Interviewer: This site mixes aromatic and aliphatic side chains with charged ones, so a binder has to cover greasy surface while accommodating the charges around it. The target is a bacterial ribulose-phosphate 3-epimerase, and the binder is a 69-residue helical minibinder.

Target sequence: MYVAPSLLSANFLNLEKDIKEIHEAGADLLHIDVMDGYFVPNFTFGPCVLENICKISPIPLDVHLMVNDVSKFVEFFKPLKPKFISFHVEIEKHPIRICEDLKKNGIHPAIVLNPHTPVSNIEHLLEFVDMVLLMSVNPGFGGQKFLPLVYQKIRTLREMIDKKNLKVFIEVDGGINGLNAPDLDEAGADILVAGNYIFSSQDYKTAINSLKCEF

Starting binder: MSLLERARRYLTPADREQLRAAERSPDPYIRITMHLAVRRILKAGRRLEAAGRPGEIEARVARVLRFLR

Predicted complex (target, then binder):
Amino acid sequence: MYVAPSLLSANFLNLEKDIKEIHEAGADLLHIDVMDGYFVPNFTFGPCVLENICKISPIPLDVHLMVNDVSKFVEFFKPLKPKFISFHVEIEKHPIRICEDLKKNGIHPAIVLNPHTPVSNIEHLLEFVDMVLLMSVNPGFGGQKFLPLVYQKIRTLREMIDKKNLKVFIEVDGGINGLNAPDLDEAGADILVAGNYIFSSQDYKTAINSLKCEF
Amino acid sequence: MSLLERARRYLTPADREQLRAAERSPDPYIRITMHLAVRRILKAGRRLEAAGRPGEIEARVARVLRFLR
Repeated sequence: MYVAPSLLSANFLNLEKDIKEIHEAGADLLHIDVMDGYFVPNFTFGPCVLENICKISPIPLDVHLMVNDVSKFVEFFKPLKPKFISFHVEIEKHPIRICEDLKKNGIHPAIVLNPHTPVSNIEHLLEFVDMVLLMSVNPGFGGQKFLPLVYQKIRTLREMIDKKNLKVFIEVDGGINGLNAPDLDEAGADILVAGNYIFSSQDYKTAINSLKCEF
Repeated sequence: MSLLERARRYLTPADREQLRAAERSPDPYIRITMHLAVRRILKAGRRLEAAGRPGEIEARVARVLRFLR
């Protein structure tokens, strides 16, 4: 599996050091949680911070928008050309339009489901996206407990993607560690987001390798 | 040994050549796509062999690789 460390759990007093260390440890994507204080009760990275991250990051950016105004925040980050921009289906009324705009700008569109949102709600979006992010915790805070309900969502989503012959990655975020990563792999996940598990560890390489499920 | 080399026995020479080109791509998205496709092929091939269903491997590989073309 691919591993996307969440910068939310990094040392904000020294982001460059943490980014370089997780790169050397084998991180595949850099997961950036953008929060507006309205969609979630927290406020995080603005475009000025991401501009500086883009200058020094050897790791492709995976931007996760936890925001009420998806269109406005897409305009903030679109010039930075992250590899992915994901947004919540629960809030965006025109998700296909957003996805088409991102593609036109060389950015891979993704959609996010909160834990309670059934995968059937996105059946007609799958042909317009390159990735689906399944939340295994409620969005807004790091360090929350993993919700096992995500396993069946991953299996159902994998079956839908395969039946339609689509190329869509399955990403999972929330409470991921070396104990649940093998089960997430078996369920059909492609990319694992982990924050506290990696950045609180004594060895970033050992933590990241435990999530890759190499065989 | 690379993931592509470990999956070698499930791949045609043409498929391997195409996947090697994708592995060298400057685009991280193409490299991710290749690695995840090869990983799925390797898992499916090993499962089908263990289940005594090796005849289904070729069709499964063709399905996975269709989206790289």

How do the two meet?

Designer: Every structure and binding outcome here is a computational prediction, with nothing measured. The binder's third helix lies across target Tyr2, Leu29 and Phe169, and its basic residues reach toward target Asp162, Asp185 and Glu186. Each trial is compared with the working design, meaning the best so far.

Interviewer: How does M34A compare with the starting binder?

Designer: It probably matches it. Binder Met34, in helix 3, makes no lasting contact with the target, and neither does alanine. Elsewhere, binder Leu3 gains contact with target Phe215, while binder His35 loses its hydrogen bond to target Tyr2. Methionine stays.

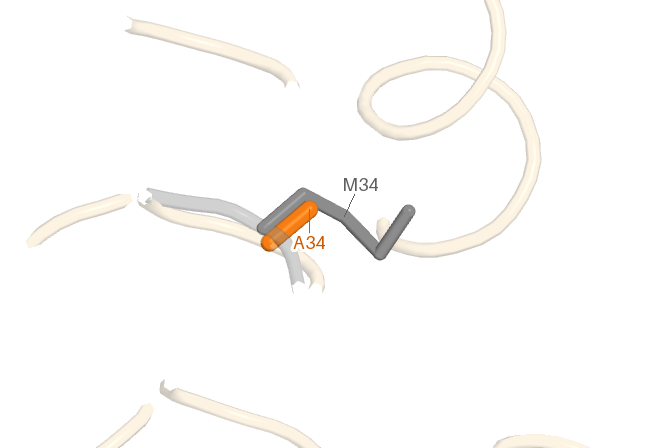
M34A, with the old side chain gray and the new one orange; target residues, otherwise blue, are too distant to appear. The close-ups each come from a single predicted structure, whose polar contacts are dashed; the text counts only contacts that most of the models share.

Interviewer: I only have budget for improvements. Does Y29R qualify?

Designer: It doesn't; predicted binding drops sharply. Binder Tyr29, early in helix 3, rests against target Phe84, His108, Asp130, Lys167 and Phe169. With arginine, the binder cannot be placed reliably. A flexible, charged chain is probably a poor substitute for a broad ring here, and tyrosine stays.

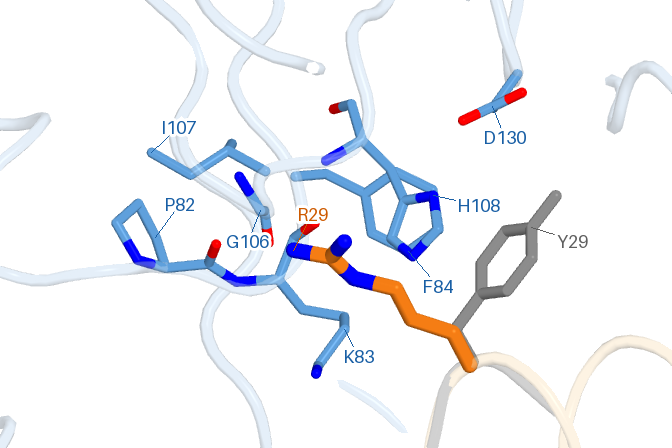
Y29R, with target residues including Lys83, Phe84, His108 and Asp130.

Interviewer: I need something at least as good as the working design. Does D27Y clear that bar?

Designer: No, it is predicted to fall far short. Binder Asp27, in the loop before helix 3, forms a salt bridge with target Lys83. Tyrosine removes the negative charge, which may explain why no convincing complex emerges. The edit is dropped.

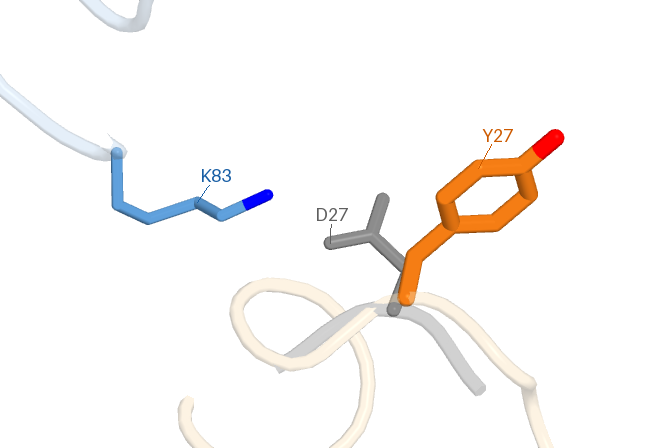
D27Y beside target Lys83.

Interviewer: Does I32K improve or worsen binding?

Designer: It worsens predicted binding greatly. Binder Ile32, in helix 3, sits against target Tyr2, Leu29 and Phe169. The variant's placement is uncertain, but burying lysine's charge on that hydrophobic patch would presumably be costly. Isoleucine remains.

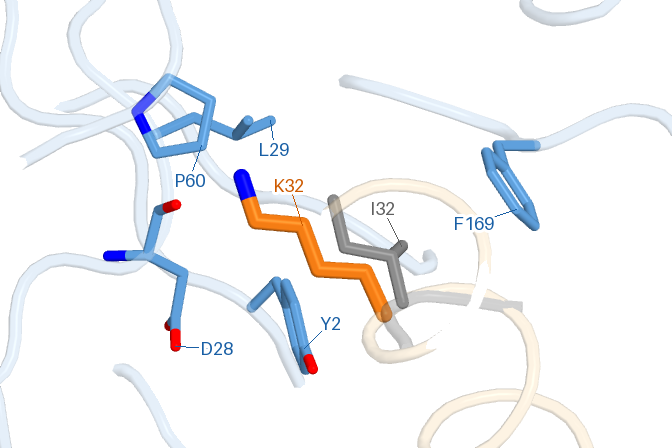
I32K among target Tyr2, Asp28, Leu29, Pro60 and Phe169.

Interviewer: Is Y29N an improvement or a liability?

Designer: A severe liability in the prediction, so it is discarded. No dependable binding arrangement appears. Asparagine is small and polar, and probably cannot span the target surface from Phe84 to Phe169 as binder Tyr29 does. Together with the arginine result, that suggests the ring matters.

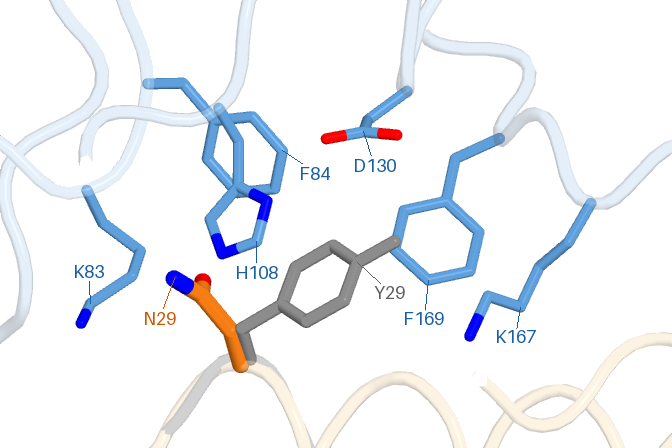
Y29N, with target residues including Phe84, His108 and Phe169.

Interviewer: If the binder carried R6Q, would binding get stronger?

Designer: Yes, it is expected to. Binder Arg6, in helix 1, forms a salt bridge with target Glu214 and a hydrogen bond to the backbone of target Phe215. Glutamine only grazes Phe215, but the binder shifts. Its Arg31 gains packing and a backbone hydrogen bond with target Tyr2, and its Leu3 meets target Phe215, while some packing against target Met1, Lys83 and Asp190 disappears. The benefit may come from that repositioning. R6Q enters the working design.

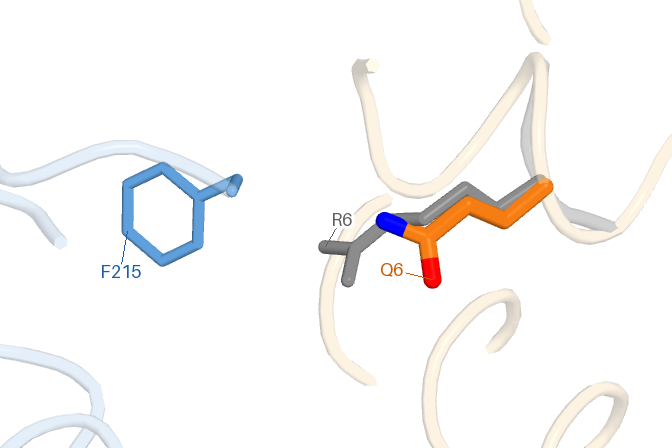
R6Q beside target Phe215.

Interviewer: How does I32Y compare with this new working design?

Designer: It probably underperforms by a wide margin. Binder Ile32 now touches target Tyr2, Phe169, Asp190 and Ile191, whereas the tyrosine variant has no trustworthy fit. Since lysine also fares badly, I infer that this spot suits a compact, nonpolar side chain. Isoleucine is kept.

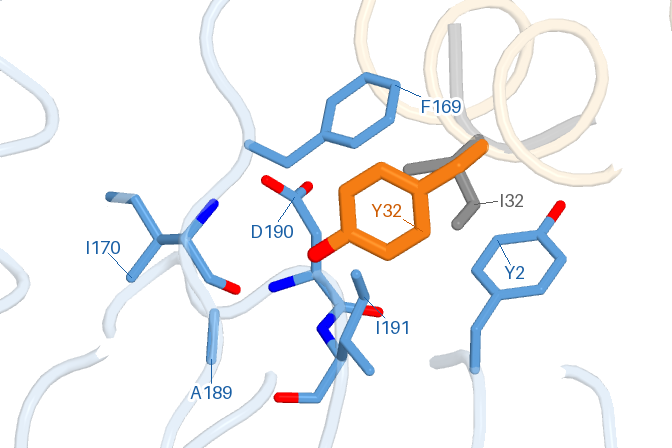
I32Y, with target residues including Tyr2, Phe169, Asp190 and Ile191.

Interviewer: Does P54A earn a place in my budget?

Designer: It doesn't; computed binding is flat. Neither proline nor alanine at this position in binder helix 4 engages the target consistently. Binder Leu3 loses contact with target Phe215 at no evident cost, and the working design is unchanged.

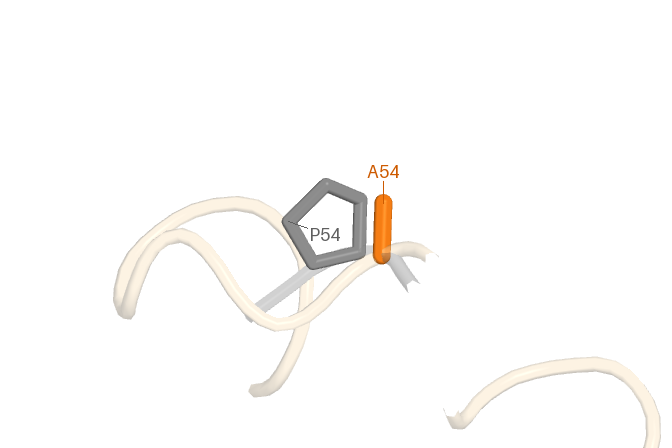
P54A, with no target residue near enough to draw.

Interviewer: Is R39Y at least as good as the working design?

Designer: No, its predicted binding is far weaker. Binder Arg39, in helix 3, forms salt bridges with target Asp185 and Asp190 and a hydrogen bond to the backbone of target Ala189, despite the like charge of target Arg158 nearby. Tyrosine leaves the complex poorly defined, plausibly because it cannot pair with those acids in the same way. Arginine stays.

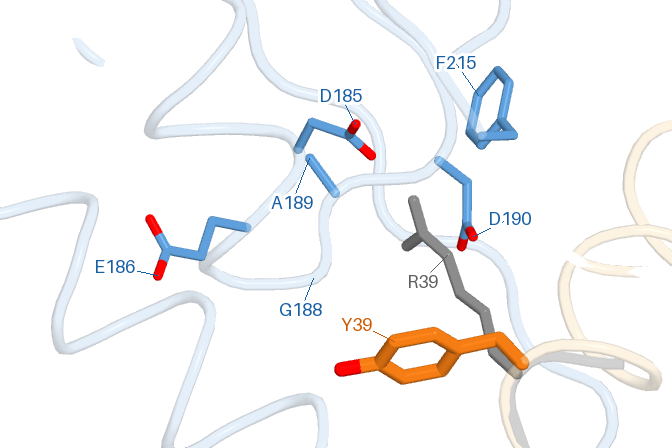
R39Y, with target residues including Asp185, Ala189 and Asp190.

Interviewer: Can you tell me whether D27W/F67Y helps or hurts?

Designer: It hurts modelled binding badly and is set aside. Binder Asp27 pairs with target Lys83. Binder Phe67, in helix 4, lies against target Asn165, Leu166 and Lys167, with a backbone hydrogen bond to that lysine. The variant cannot be positioned with confidence. Losing the salt bridge would fit the D27Y result, but the effects of these edits cannot be separated.

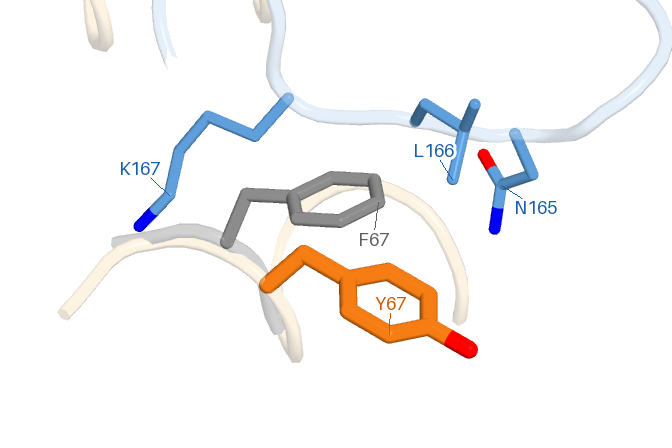
F67Y beside target Asn165, Leu166 and Lys167.

Interviewer: Does T33M/F67Q improve binding, or is it a liability?

Designer: It is predicted to be a major liability. In binder helix 3, Met33 touches target Lys167 and Phe169, as threonine does. Binder Gln67 still meets target Asn165 and adds a hydrogen bond to target Asp162, but loses phenylalanine's contacts with target Leu166 and Lys167. The binder shifts, gaining some packing through its Leu36 and Arg39 while its Arg31 lets go of target Tyr2. Losing the ring may matter, though either edit could be responsible. Neither is kept.

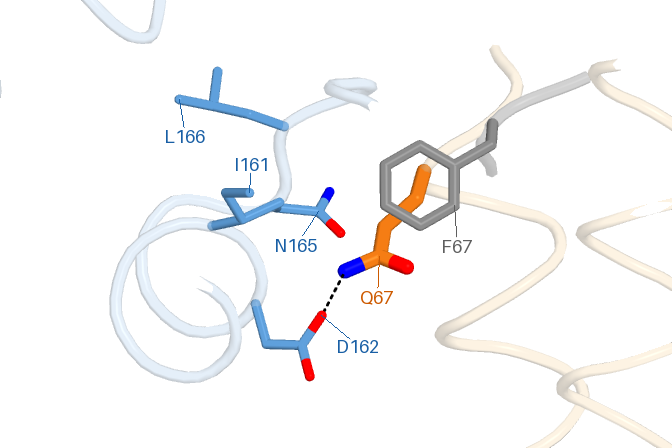
F67Q with target Ile161, Asp162, Asn165 and Leu166.

Interviewer: With R6Q present, would Y29R strengthen binding?

Designer: No, predicted binding again weakens drastically. Binder Tyr29 has the same target neighbours as before, and arginine again gives no credible complex. The preference for the ring seems to survive the binder's shift, so tyrosine remains.

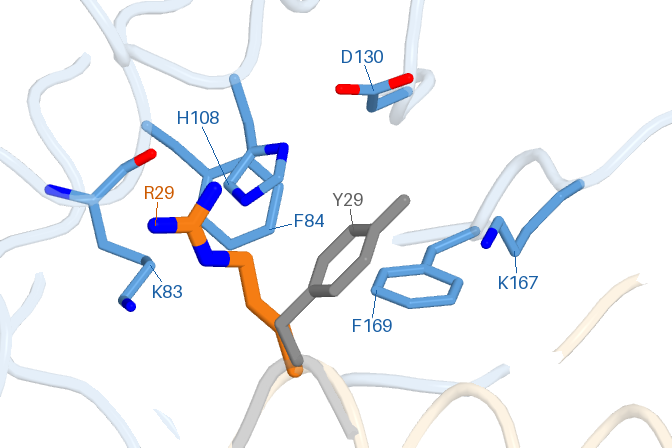
Y29R, with target residues including Phe84, His108, Lys167 and Phe169.

Interviewer: How does S2T measure up against the working design?

Designer: It probably underperforms it. Binder Ser2, in the N-terminal loop, brushes target Phe215, while threonine has no persistent contact. The binder moves, gaining contacts with target Leu29, Asp190 and Cys213, but its Arg31 loses both its hold on target Tyr2 and a salt bridge with target Asp28. Those losses may explain the decline, though the contacts don't show why an added methyl group causes the move. Serine stays.

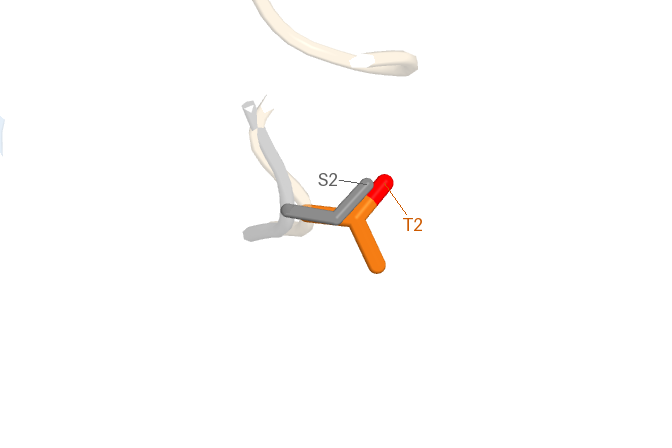
S2T, with no target residue close enough to show.

Interviewer: Does E23Q/R69Q qualify as an improvement?

Designer: It qualifies; predicted binding goes up. Binder positions 23, in helix 2, and 69, at the C-terminus, make no stable target contact before or after. Elsewhere, binder Lys43 gains a salt bridge with target Asp162. That may help, but the contacts don't explain how it arises, and neither edit can take the credit alone. Both are carried forward.

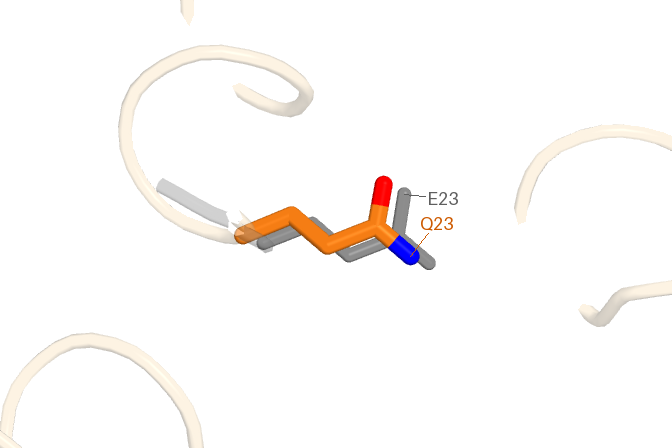
E23Q, with no target residue within drawing range.

Interviewer: Does R31L clear the bar that this working design sets?

Designer: No, it misses by a long way in the prediction. Binder Arg31, in helix 3, has packing and a backbone hydrogen bond with target Tyr2, plus the salt bridge to target Asp28. Leucine only skims Tyr2. The binder shifts and trades contacts: its Leu36 gains target Tyr2, for example, while its Ile32 loses target Ile191. Arginine's reach and charge probably help seat the helix, and it is retained.

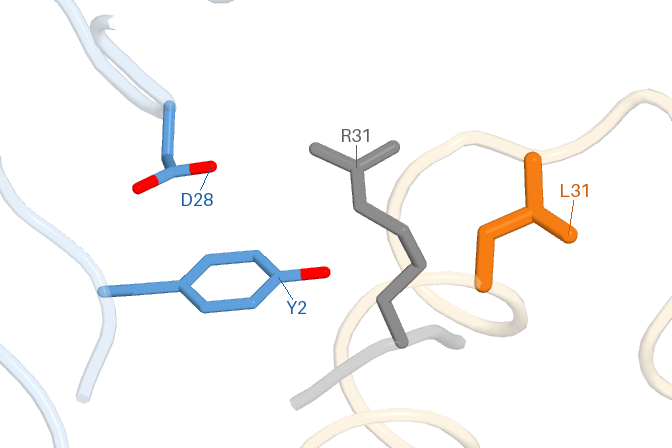
R31L beside target Tyr2 and Asp28.

Interviewer: On the current working design, does M34A improve or worsen binding?

Designer: It improves predicted binding and is kept. Binder Met34 now lightly brushes target Tyr2, alanine makes no regular contact, and binder Leu36 loses contact with target Lys167. These changes don't explain the gain. The same edit is neutral on the starting binder, so its effect appears to depend on the rest of the sequence.

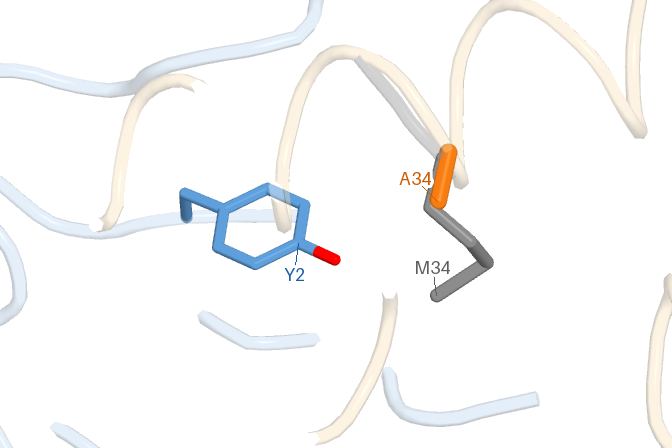
M34A near target Tyr2.

Interviewer: Which design is best overall?

Designer: The one carrying R6Q/E23Q/M34A/R69Q. It is predicted to bind far better than the start, and its interface is modelled with confidence.

Final binder: MSLLEQARRYLTPADREQLRAAQRSPDPYIRITAHLAVRRILKAGRRLEAAGRPGEIEARVARVLRFLQ

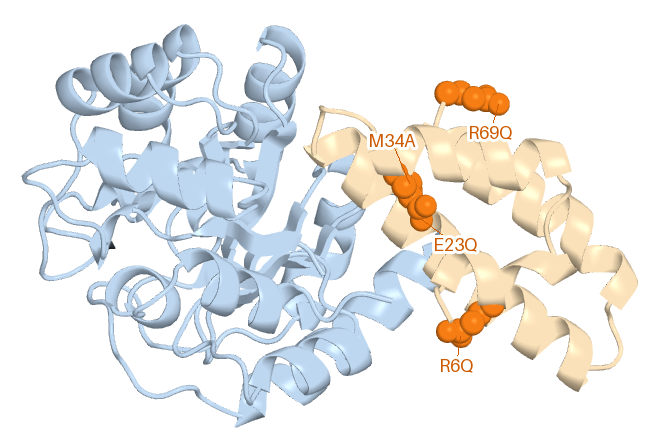
The final complex, with the target pale blue, the binder pale orange and the side chains changed by R6Q/E23Q/M34A/R69Q as orange spheres.

Interviewer: What does this target want from a binder?

Designer: The predictions favor a helix with a hydrophobic centre. On the binder, that means an aromatic Tyr29 against target Phe84, His108 and Phe169, and a compact, nonpolar Ile32 against target Tyr2, Phe169 and Ile191. Binder Thr33, His35 and Leu36 extend that surface. Binder Phe67 covers the target loop from Asn165 to Lys167, although no trial isolates its contribution.

Around that centre they favor complementary charges: binder Asp27 with target Lys83, binder Arg31 with target Asp28, and binder Arg39 with target Asp190. Binder Arg40, Lys43 and Arg47, untested here, meet the acidic patch of target Glu159 and Asp162.

They disfavor replacing the ring at binder position 29, adding charge or bulk at 32, and putting uncharged side chains at 27, 31 or 39. The predicted gains come from edits at the edge of the interface or away from it, but S2T shows that even a small peripheral edit can disturb how the central helix sits.